Substitutions in a nanobody against an anti-sigma factor antagonist

The target is an anti-sigma factor antagonist from an Actinomycetes bacterium, possibly a single domain of the protein: MNVPGTEPLSLTATRTDERTHLVTVVGDVDLATAARLAEYLDQFEDRNVVVDLSSVWFLDSSGIQALLAAHRRIERRGGVLTIRGATPIVQKVLRVTGLDQVLSLEGHD

The starting design is a nanobody of 115 residues: QVQLQESGGGLVQAGGSLRLSCAVSGITFSTYVLYWYRQAPGKQRELVAIITDDGESAYADSAKGRFTISRDNTKNTVYLQMDNLKPEDTAVYYCNALYGLAKYWGQGTQVTVSS

A model of the two together, with the target as the first chain:
Amino acid sequence: MNVPGTEPLSLTATRTDERTHLVTVVGDVDLATAARLAEYLDQFEDRNVVVDLSSVWFLDSSGIQALLAAHRRIERRGGVLTIRGATPIVQKVLRVTGLDQVLSLEGHD
Amino acid sequence: QVQLQESGGGLVQAGGSLRLSCAVSGITFSTYVLYWYRQAPGKQRELVAIITDDGESAYADSAKGRFTISRDNTKNTVYLQMDNLKPEDTAVYYCNALYGLAKYWGQGTQVTVSS
Repeated sequence: MNVPGTEPLSLTATRTDERTHLVTVVGDVDLATAARLAEYLDQFEDRNVVVDLSSVWFLDSSGIQALLAAHRRIERRGGVLTIRGATPIVQKVLRVTGLDQVLSLEGHD
Repeated sequence: QVQLQESGGGLVQAGGSLRLSCAVSGITFSTYVLYWYRQAPGKQRELVAIITDDGESAYADSAKGRFTISRDNTKNTVYLQMDNLKPEDTAVYYCNALYGLAKYWGQGTQVTVSS
């Protein structure tokens, strides 16, 4: 039984070392959920954040803006936002928007 | 300046078909990713389909098998073919283009599916 919309996006975080958090994203990042992702990423003032997108099927323009905003904030503090596990369609969206040239992509180039 | 204009909406009986168009102007190359969204009364706007500049596409579960997104780069137009329409497909349909890091919205076109 699905209670209204509460599970379209799940966010969890694990500290992987003293300066790095791994944020696991499950579900789609779109107009309904992108603000929640942005707010979640705002809480990490560590230098490095790895965002695991392996369970994300859709990443729309709102999701792109959320990742870019997080990237800019983290970079101002001397950190790196890294994308892990993007599906083929998500990788294409990152590539055509040029965000693959702005963000670090783990396990690829 | 970039402008998006949806067309092709209307009233259709359940089981019928419609083809929506999103005409894109102000971008001289077909270098954008285009999304179709819809918003039913009282609900949040939801993603329906995506098409990349090279024609790769993906669909929400509610659209799979019934809807087809396509693009004609010579006309700078993206289409959403909607078949076997159901009353729950009733919504305002919007196109959204992502060009570089900027996003642009159309004004929407109403689709109404009656029983």

Every structure and outcome here comes from computation, with no experimental measurement behind it. Numbering is sequential along each chain and follows no antibody scheme.

The nanobody lies across target loops and helices. Its framework residues Tyr37, Arg45 and Trp105 meet target Leu31, and Tyr35 and Tyr37 engage target Asp60. Binder Leu47, Ile50 and Ala58 gather around target Phe58. Val33 of CDR1 and Asp53 of CDR2 touch target Val96, while CDR3 reaches the target's helical Ser61, Ile64, Gln65, Leu68 and Thr97. This is the initial working design.

Trial 1 makes T52Q and E56D in CDR2. Thr52 only brushes target Ile89 and Lys92, and Glu56 forms a salt bridge with that lysine. The pair is predicted to be neutral and is not kept. In a changed pose, Gln52 rests against Ile89 and hydrogen-bonds to Lys92, while Asp56 has no stable contact. One polar link to the lysine may simply replace another.

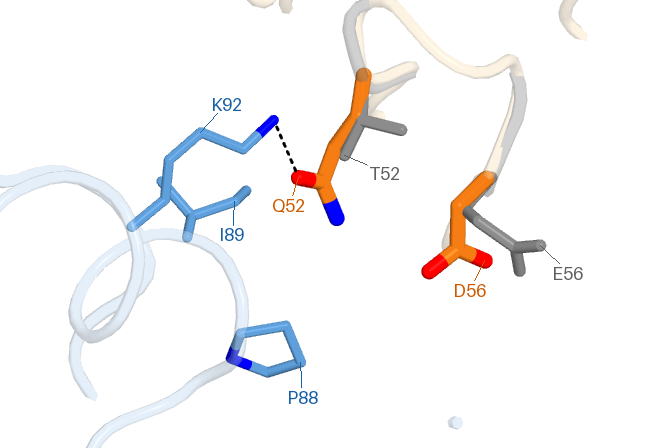
T52Q and E56D near target Pro88, Ile89 and Lys92, the old binder laid onto the new pose, with old side chains gray, new ones orange and target residues blue. Here and below, any dashes link polar atoms that lie close in one sampled model; only those that persist from model to model count as bonds in the text.

Trial 2 combines G100N and A102G in CDR3, where Gly100 grazes target Thr97 and Ala102 grazes target Gln65. The variant scores about level with the working design, which stands. Asn100 only skims Val96 and Thr97, and Gly102 has no lasting contact, although binder Thr52 and Asp54 now lean on Lys92. Both substituted sites appear peripheral.

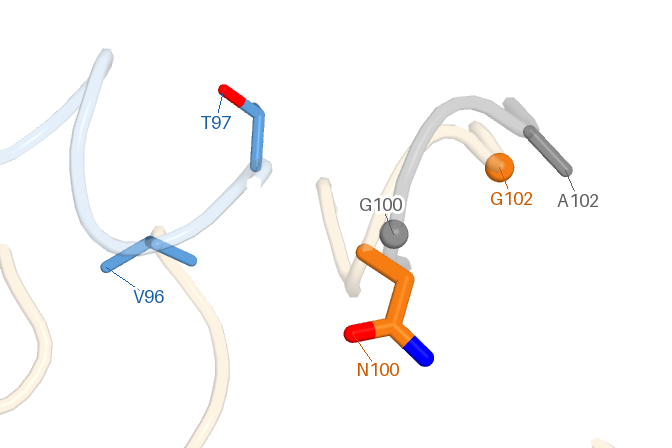
G100N and A102G with target Val96 and Thr97.

Trial 3 is Y35M in CDR1. Tyr35 hydrogen-bonds to the backbone of target Leu59 and lies against Asp60. The substitution is predicted to be deleterious and is dropped. No reliable pose emerges, so the new contacts are unknown. Methionine is hydrophobic but lacks both the ring and the hydroxyl, which together probably anchor the binder to this loop.

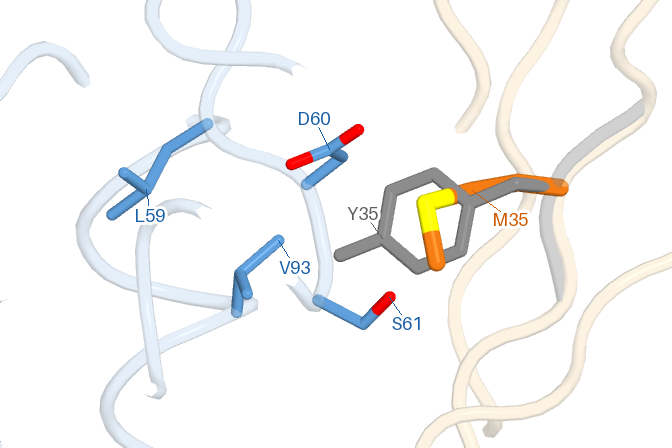
Y35M laid onto the earlier pose, with target Leu59, Asp60, Ser61 and Val93.

Trial 4, G100F, puts an aromatic ring where glycine has only a glancing contact with target Thr97. The predicted effect is neutral, and glycine stays. Phe100 hardly reaches Val96 and Thr97, though binder Leu101 gains contact with Thr97. The ring seems to find no pocket to fill.

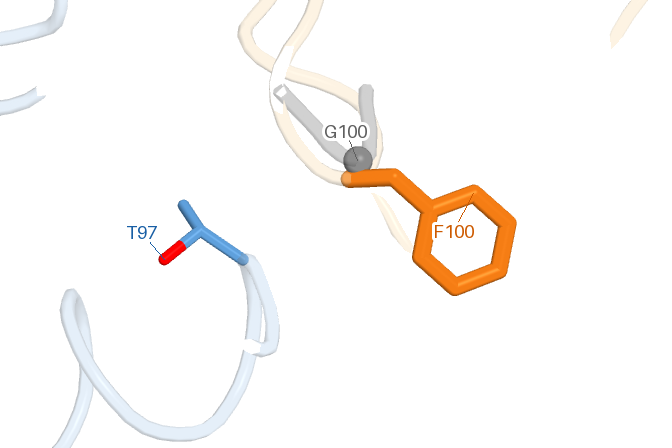
G100F beside target Thr97.

Trial 5 pairs Y35H with L101I. Tyr35 holds the target's Leu59 and Asp60, while Leu101 in CDR3 touches target Leu68 and hydrogen-bonds through its backbone to Gln65. The variant scores far below the working design and is discarded. Its placement is uncertain. Histidine may be too short to reproduce the tyrosine's hydrogen bond, and isoleucine may fit the helix poorly, but their shares cannot be separated.

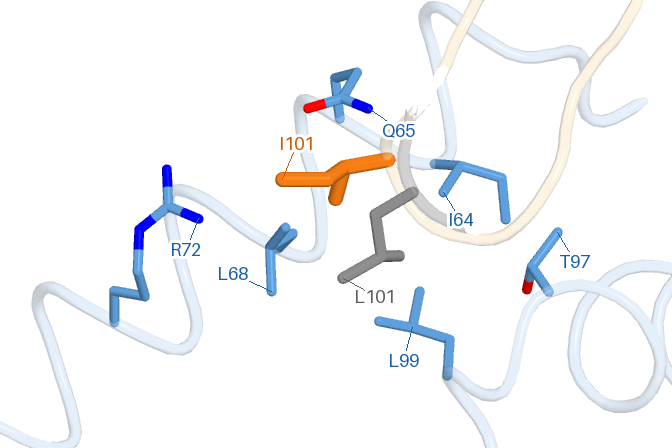
L101I laid onto the earlier pose, with target Ile64, Gln65, Leu68, Arg72, Thr97 and Leu99.

Trial 6 brings Y35A and A58I. The first replaces the tyrosine bonded to target Leu59, and the second enlarges a CDR2 alanine that sits against target Phe58. This combination underperforms by a wide margin in silico and is set aside. It cannot be placed with confidence. Removing the ring probably leaves a gap, and any crowding from Ile58 is not tested separately.

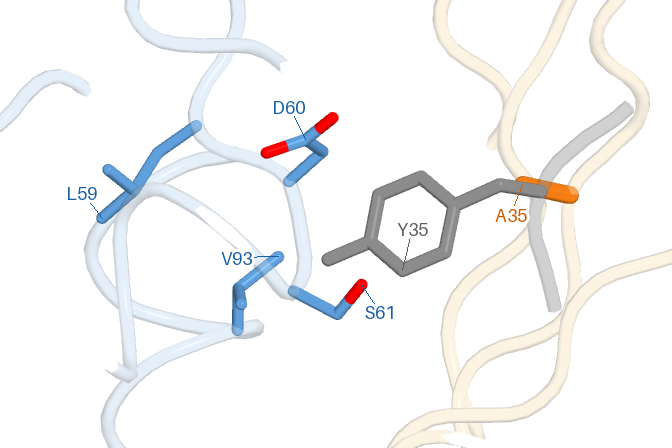
Y35A laid onto the earlier pose, with target Leu59, Asp60, Ser61 and Val93.

Trial 7 joins Y35N to K103H. Alongside Tyr35's hold on the target loop, Lys103 in CDR3 touches target Ser61 and hydrogen-bonds to Ser62. The result is inferior by the score, so both original residues remain. Again there is no dependable pose. Asparagine can form hydrogen bonds but presumably lacks the reach of tyrosine; the histidine's part is unresolved.

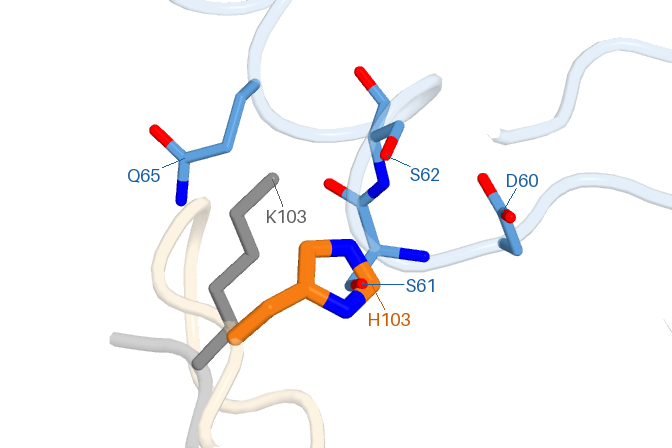
K103H laid onto the earlier pose, with target Asp60, Ser61, Ser62 and Gln65.

Trial 8 makes V33Y and G100Q. Val33 rests on target Val96, and Gly100 lightly touches the neighboring Thr97. Together they are predicted to be deleterious, and neither is kept. The model settles on no trustworthy arrangement. Since position 100 has tolerated asparagine and phenylalanine, crowding of the helix by Tyr33 is the likelier cause, though it is not isolated.

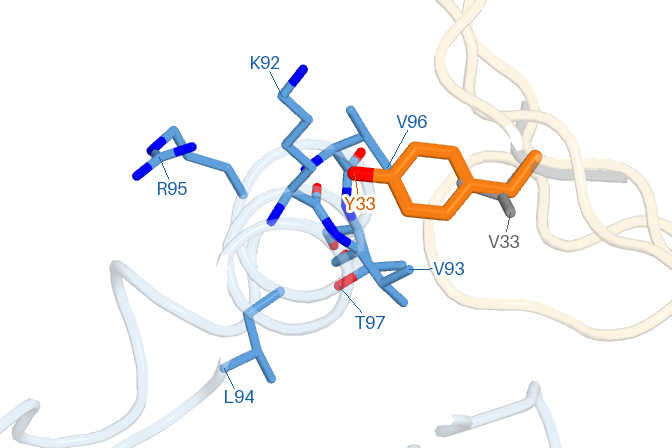
V33Y laid onto the earlier pose, with target Lys92, Val93, Leu94, Arg95, Val96 and Thr97.

Trial 9 tries G100Y at the glycine bordering target Thr97. It scores neither clearly above nor below the working design and is not adopted. Tyr100 does settle against Thr97, and binder Thr52 meets Lys92. However, Glu56 loses its packing with Lys92, and Leu101 lets go of Gln65 and Leu68. The gains and losses plausibly cancel.

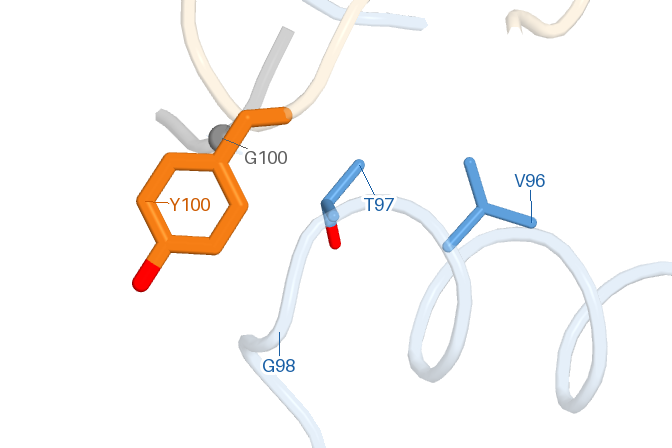
G100Y with target Val96, Thr97 and Gly98.

Trial 10 introduces A58N and Y59F in CDR2. Ala58 lies against target Phe58, which Tyr59 scarcely touches. The pair outperforms the working design in silico and is carried forward. Asn58 keeps the Phe58 contact and adds a hydrogen bond to the backbone of target Trp57, while Phe59 remains marginal. Binder Asp53 loses Val96, and Lys103 loses both serines. An amide suits a loop with an available backbone, so the new bond is a plausible source of the gain, but neither substitution is tested alone.

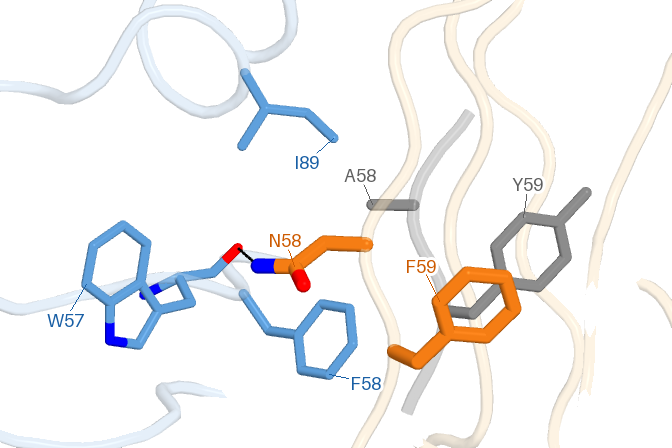
A58N and Y59F with target Trp57, Phe58 and Ile89.

Trial 11 is S57R, at a CDR2 serine in faint contact with target Ile89. The change is predicted to be neutral, and serine is retained. Arg57 reaches Ile89 no better. Binder Lys103 regains Ser61, while Glu56 loses its packing with Lys92. The long, charged side chain apparently finds no partner.

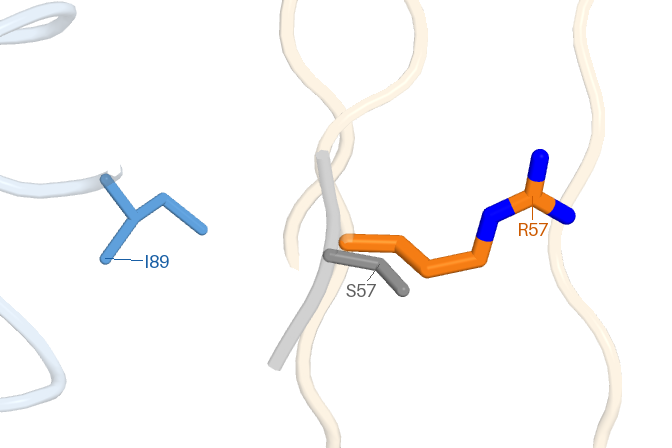
S57R near target Ile89.

Trial 12 makes N58P and F59L. Asn58 bonds to the target's Trp57 backbone and touches Phe58, and Phe59 is at the fringe of that contact. By the score the variant is greatly inferior, and it is abandoned. It yields no credible pose. Proline removes the side-chain amide and may distort the binder's strand, while leucine could weaken the packing that supports it.

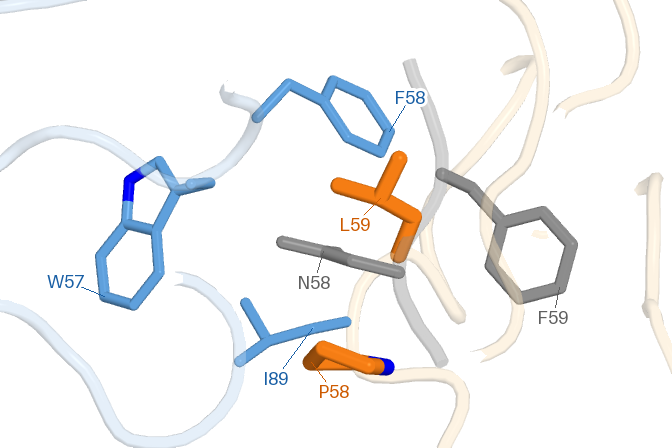
N58P and F59L laid onto the earlier pose, with target Trp57, Phe58 and Ile89.

Trial 13 combines E56D with Y99G. Glu56 now lies against target Ile89 and Lys92, and Tyr99 in CDR3 has no consistent target contact. These substitutions are predicted to be beneficial, and both enter the working design. Asp56 keeps Ile89 and forms a salt bridge with Lys92, while Gly99 just brushes Val96. Binder Lys103 returns to Ser61, and Asn58 loses its bond to Trp57. The shorter acid may align better with the lysine, or glycine may let CDR3 settle. Asp56 made no stable contact in trial 1, so its role seems to depend on its neighbors and the pose.

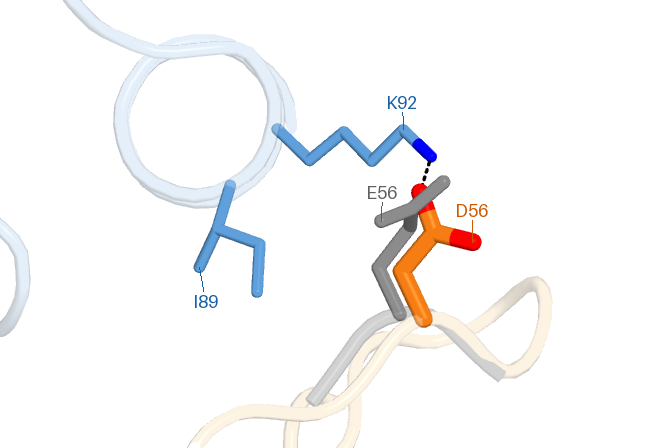
E56D with target Ile89 and Lys92.

Trial 14 tests L101I alone, at the leucine resting on target Leu68. It scores below the working design, so leucine stays. Ile101 loses Leu68 and only grazes Thr97. The two side chains are the same size, but isoleucine branches closer to the backbone, which likely gives the wrong shape for this helical patch.

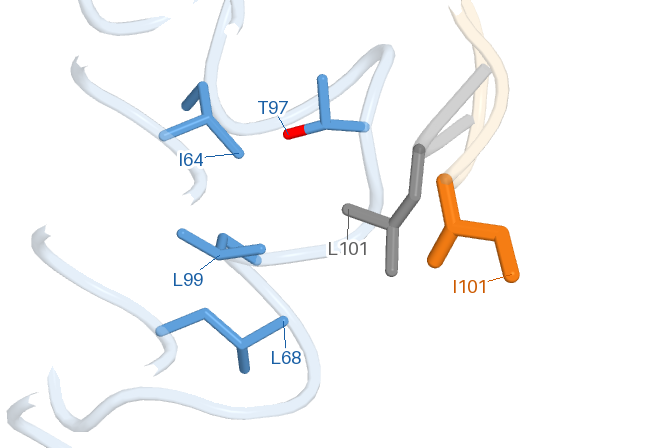
L101I with target Ile64, Leu68, Thr97 and Leu99.

Trial 15, K103D, reverses the charge of a residue that touches target Ser61 without a hydrogen bond. The variant is superior by the score and becomes the working design. Asp103 keeps the contact and adds a hydrogen bond to Ser61. A short carboxylate is a good acceptor for serine, and it probably holds this geometry more easily than a long, flexible lysine. Here the predicted gain belongs to a single substitution.

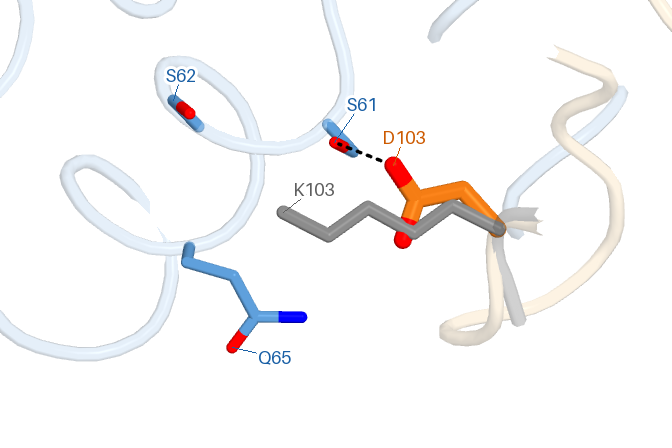
K103D with target Ser61, Ser62 and Gln65.

Trial 16 is L98I in CDR3, where leucine spans target Ser61 and Thr97. It underperforms in silico and is not retained. Ile98 keeps only Thr97, and binder Leu101 also comes away from Leu68. The altered branching seems to break the bridge between the two helices and unsettle the nearby loop.

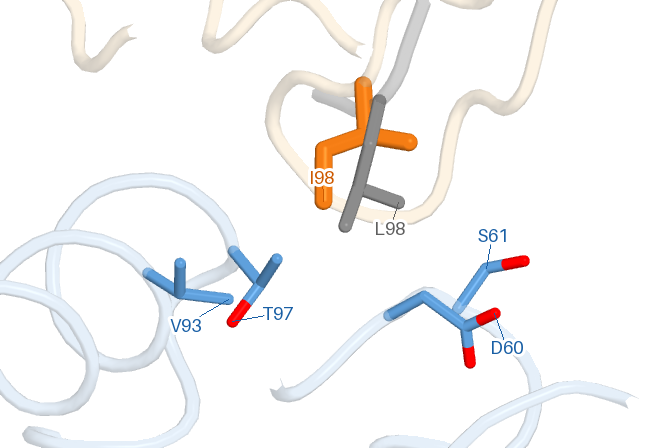
L98I with target Asp60, Ser61, Val93 and Thr97.

Trial 17 pairs Y35M with L101N. Tyr35 bonds to the target's Leu59 backbone and lies against Leu59 and Asp60, while Leu101 touches Leu68. The pair is predicted to be strongly deleterious, leaving the working design unchanged. Met35 touches Phe58 instead and makes no hydrogen bond, Asn101 has no persistent contact, and binder Asp56 loses Ile89. Giving up a polar anchor and a hydrophobic one together probably explains the size of the drop.

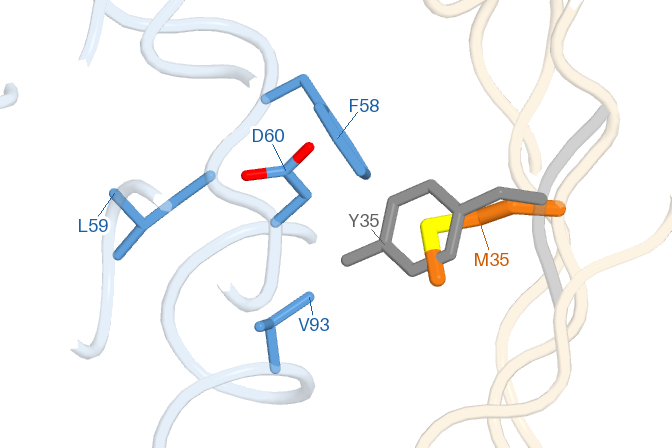
Y35M with target Phe58, Leu59, Asp60 and Val93.

The best design overall comes from trial 15 and carries E56D, A58N, Y59F, Y99G and K103D. It scores far above the start, and its interface is predicted with confidence. Its sequence is: QVQLQESGGGLVQAGGSLRLSCAVSGITFSTYVLYWYRQAPGKQRELVAIITDDGDSNFADSAKGRFTISRDNTKNTVYLQMDNLKPEDTAVYYCNALGGLADYWGQGTQVTVSS

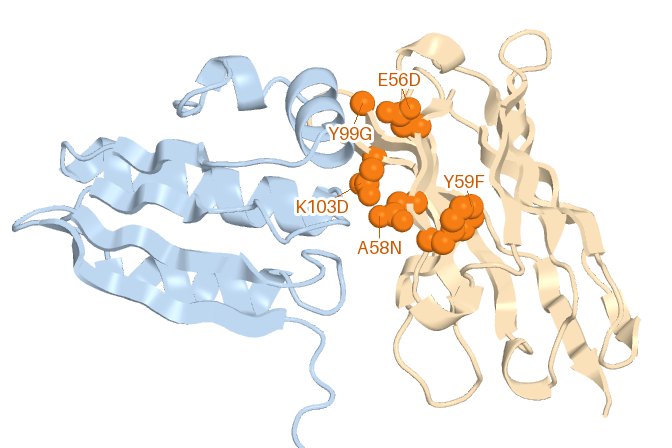
The final complex, with the target pale blue, the binder pale orange and side chains that differ from the start as orange spheres.

Against this target, the predictions favor a tyrosine at binder position 35, bonded to the Leu59 backbone and lying against Asp60. Every variant lacking it scores lower, though only methionine is tested alone. Binder Tyr37 adds a hydrogen bond to Asp60, and Leu47, Ile50 and Asn58 surround target Phe58. Of these, only position 58 is varied, and its asparagine no longer bonds to Trp57 in the final model.

On the helices, the predictions favor leucine at binder position 98, spanning target Ser61 and Thr97, and at 101, against Leu68. They prefer aspartate to lysine at 103, where it bonds to Ser61. Target Lys92 is met by two acids, binder Asp54 and Asp56, and target Val96 by Val33 and the backbone of Gly100.

Larger side chains at binder positions 57 and 100 bring no predicted gain. The computed results argue against replacing Tyr35 or swapping Leu98 or Leu101 for isoleucine. Less firmly, since each comes with another substitution, they also discourage a bulky ring at 33, proline at 58 and a small polar residue at 101.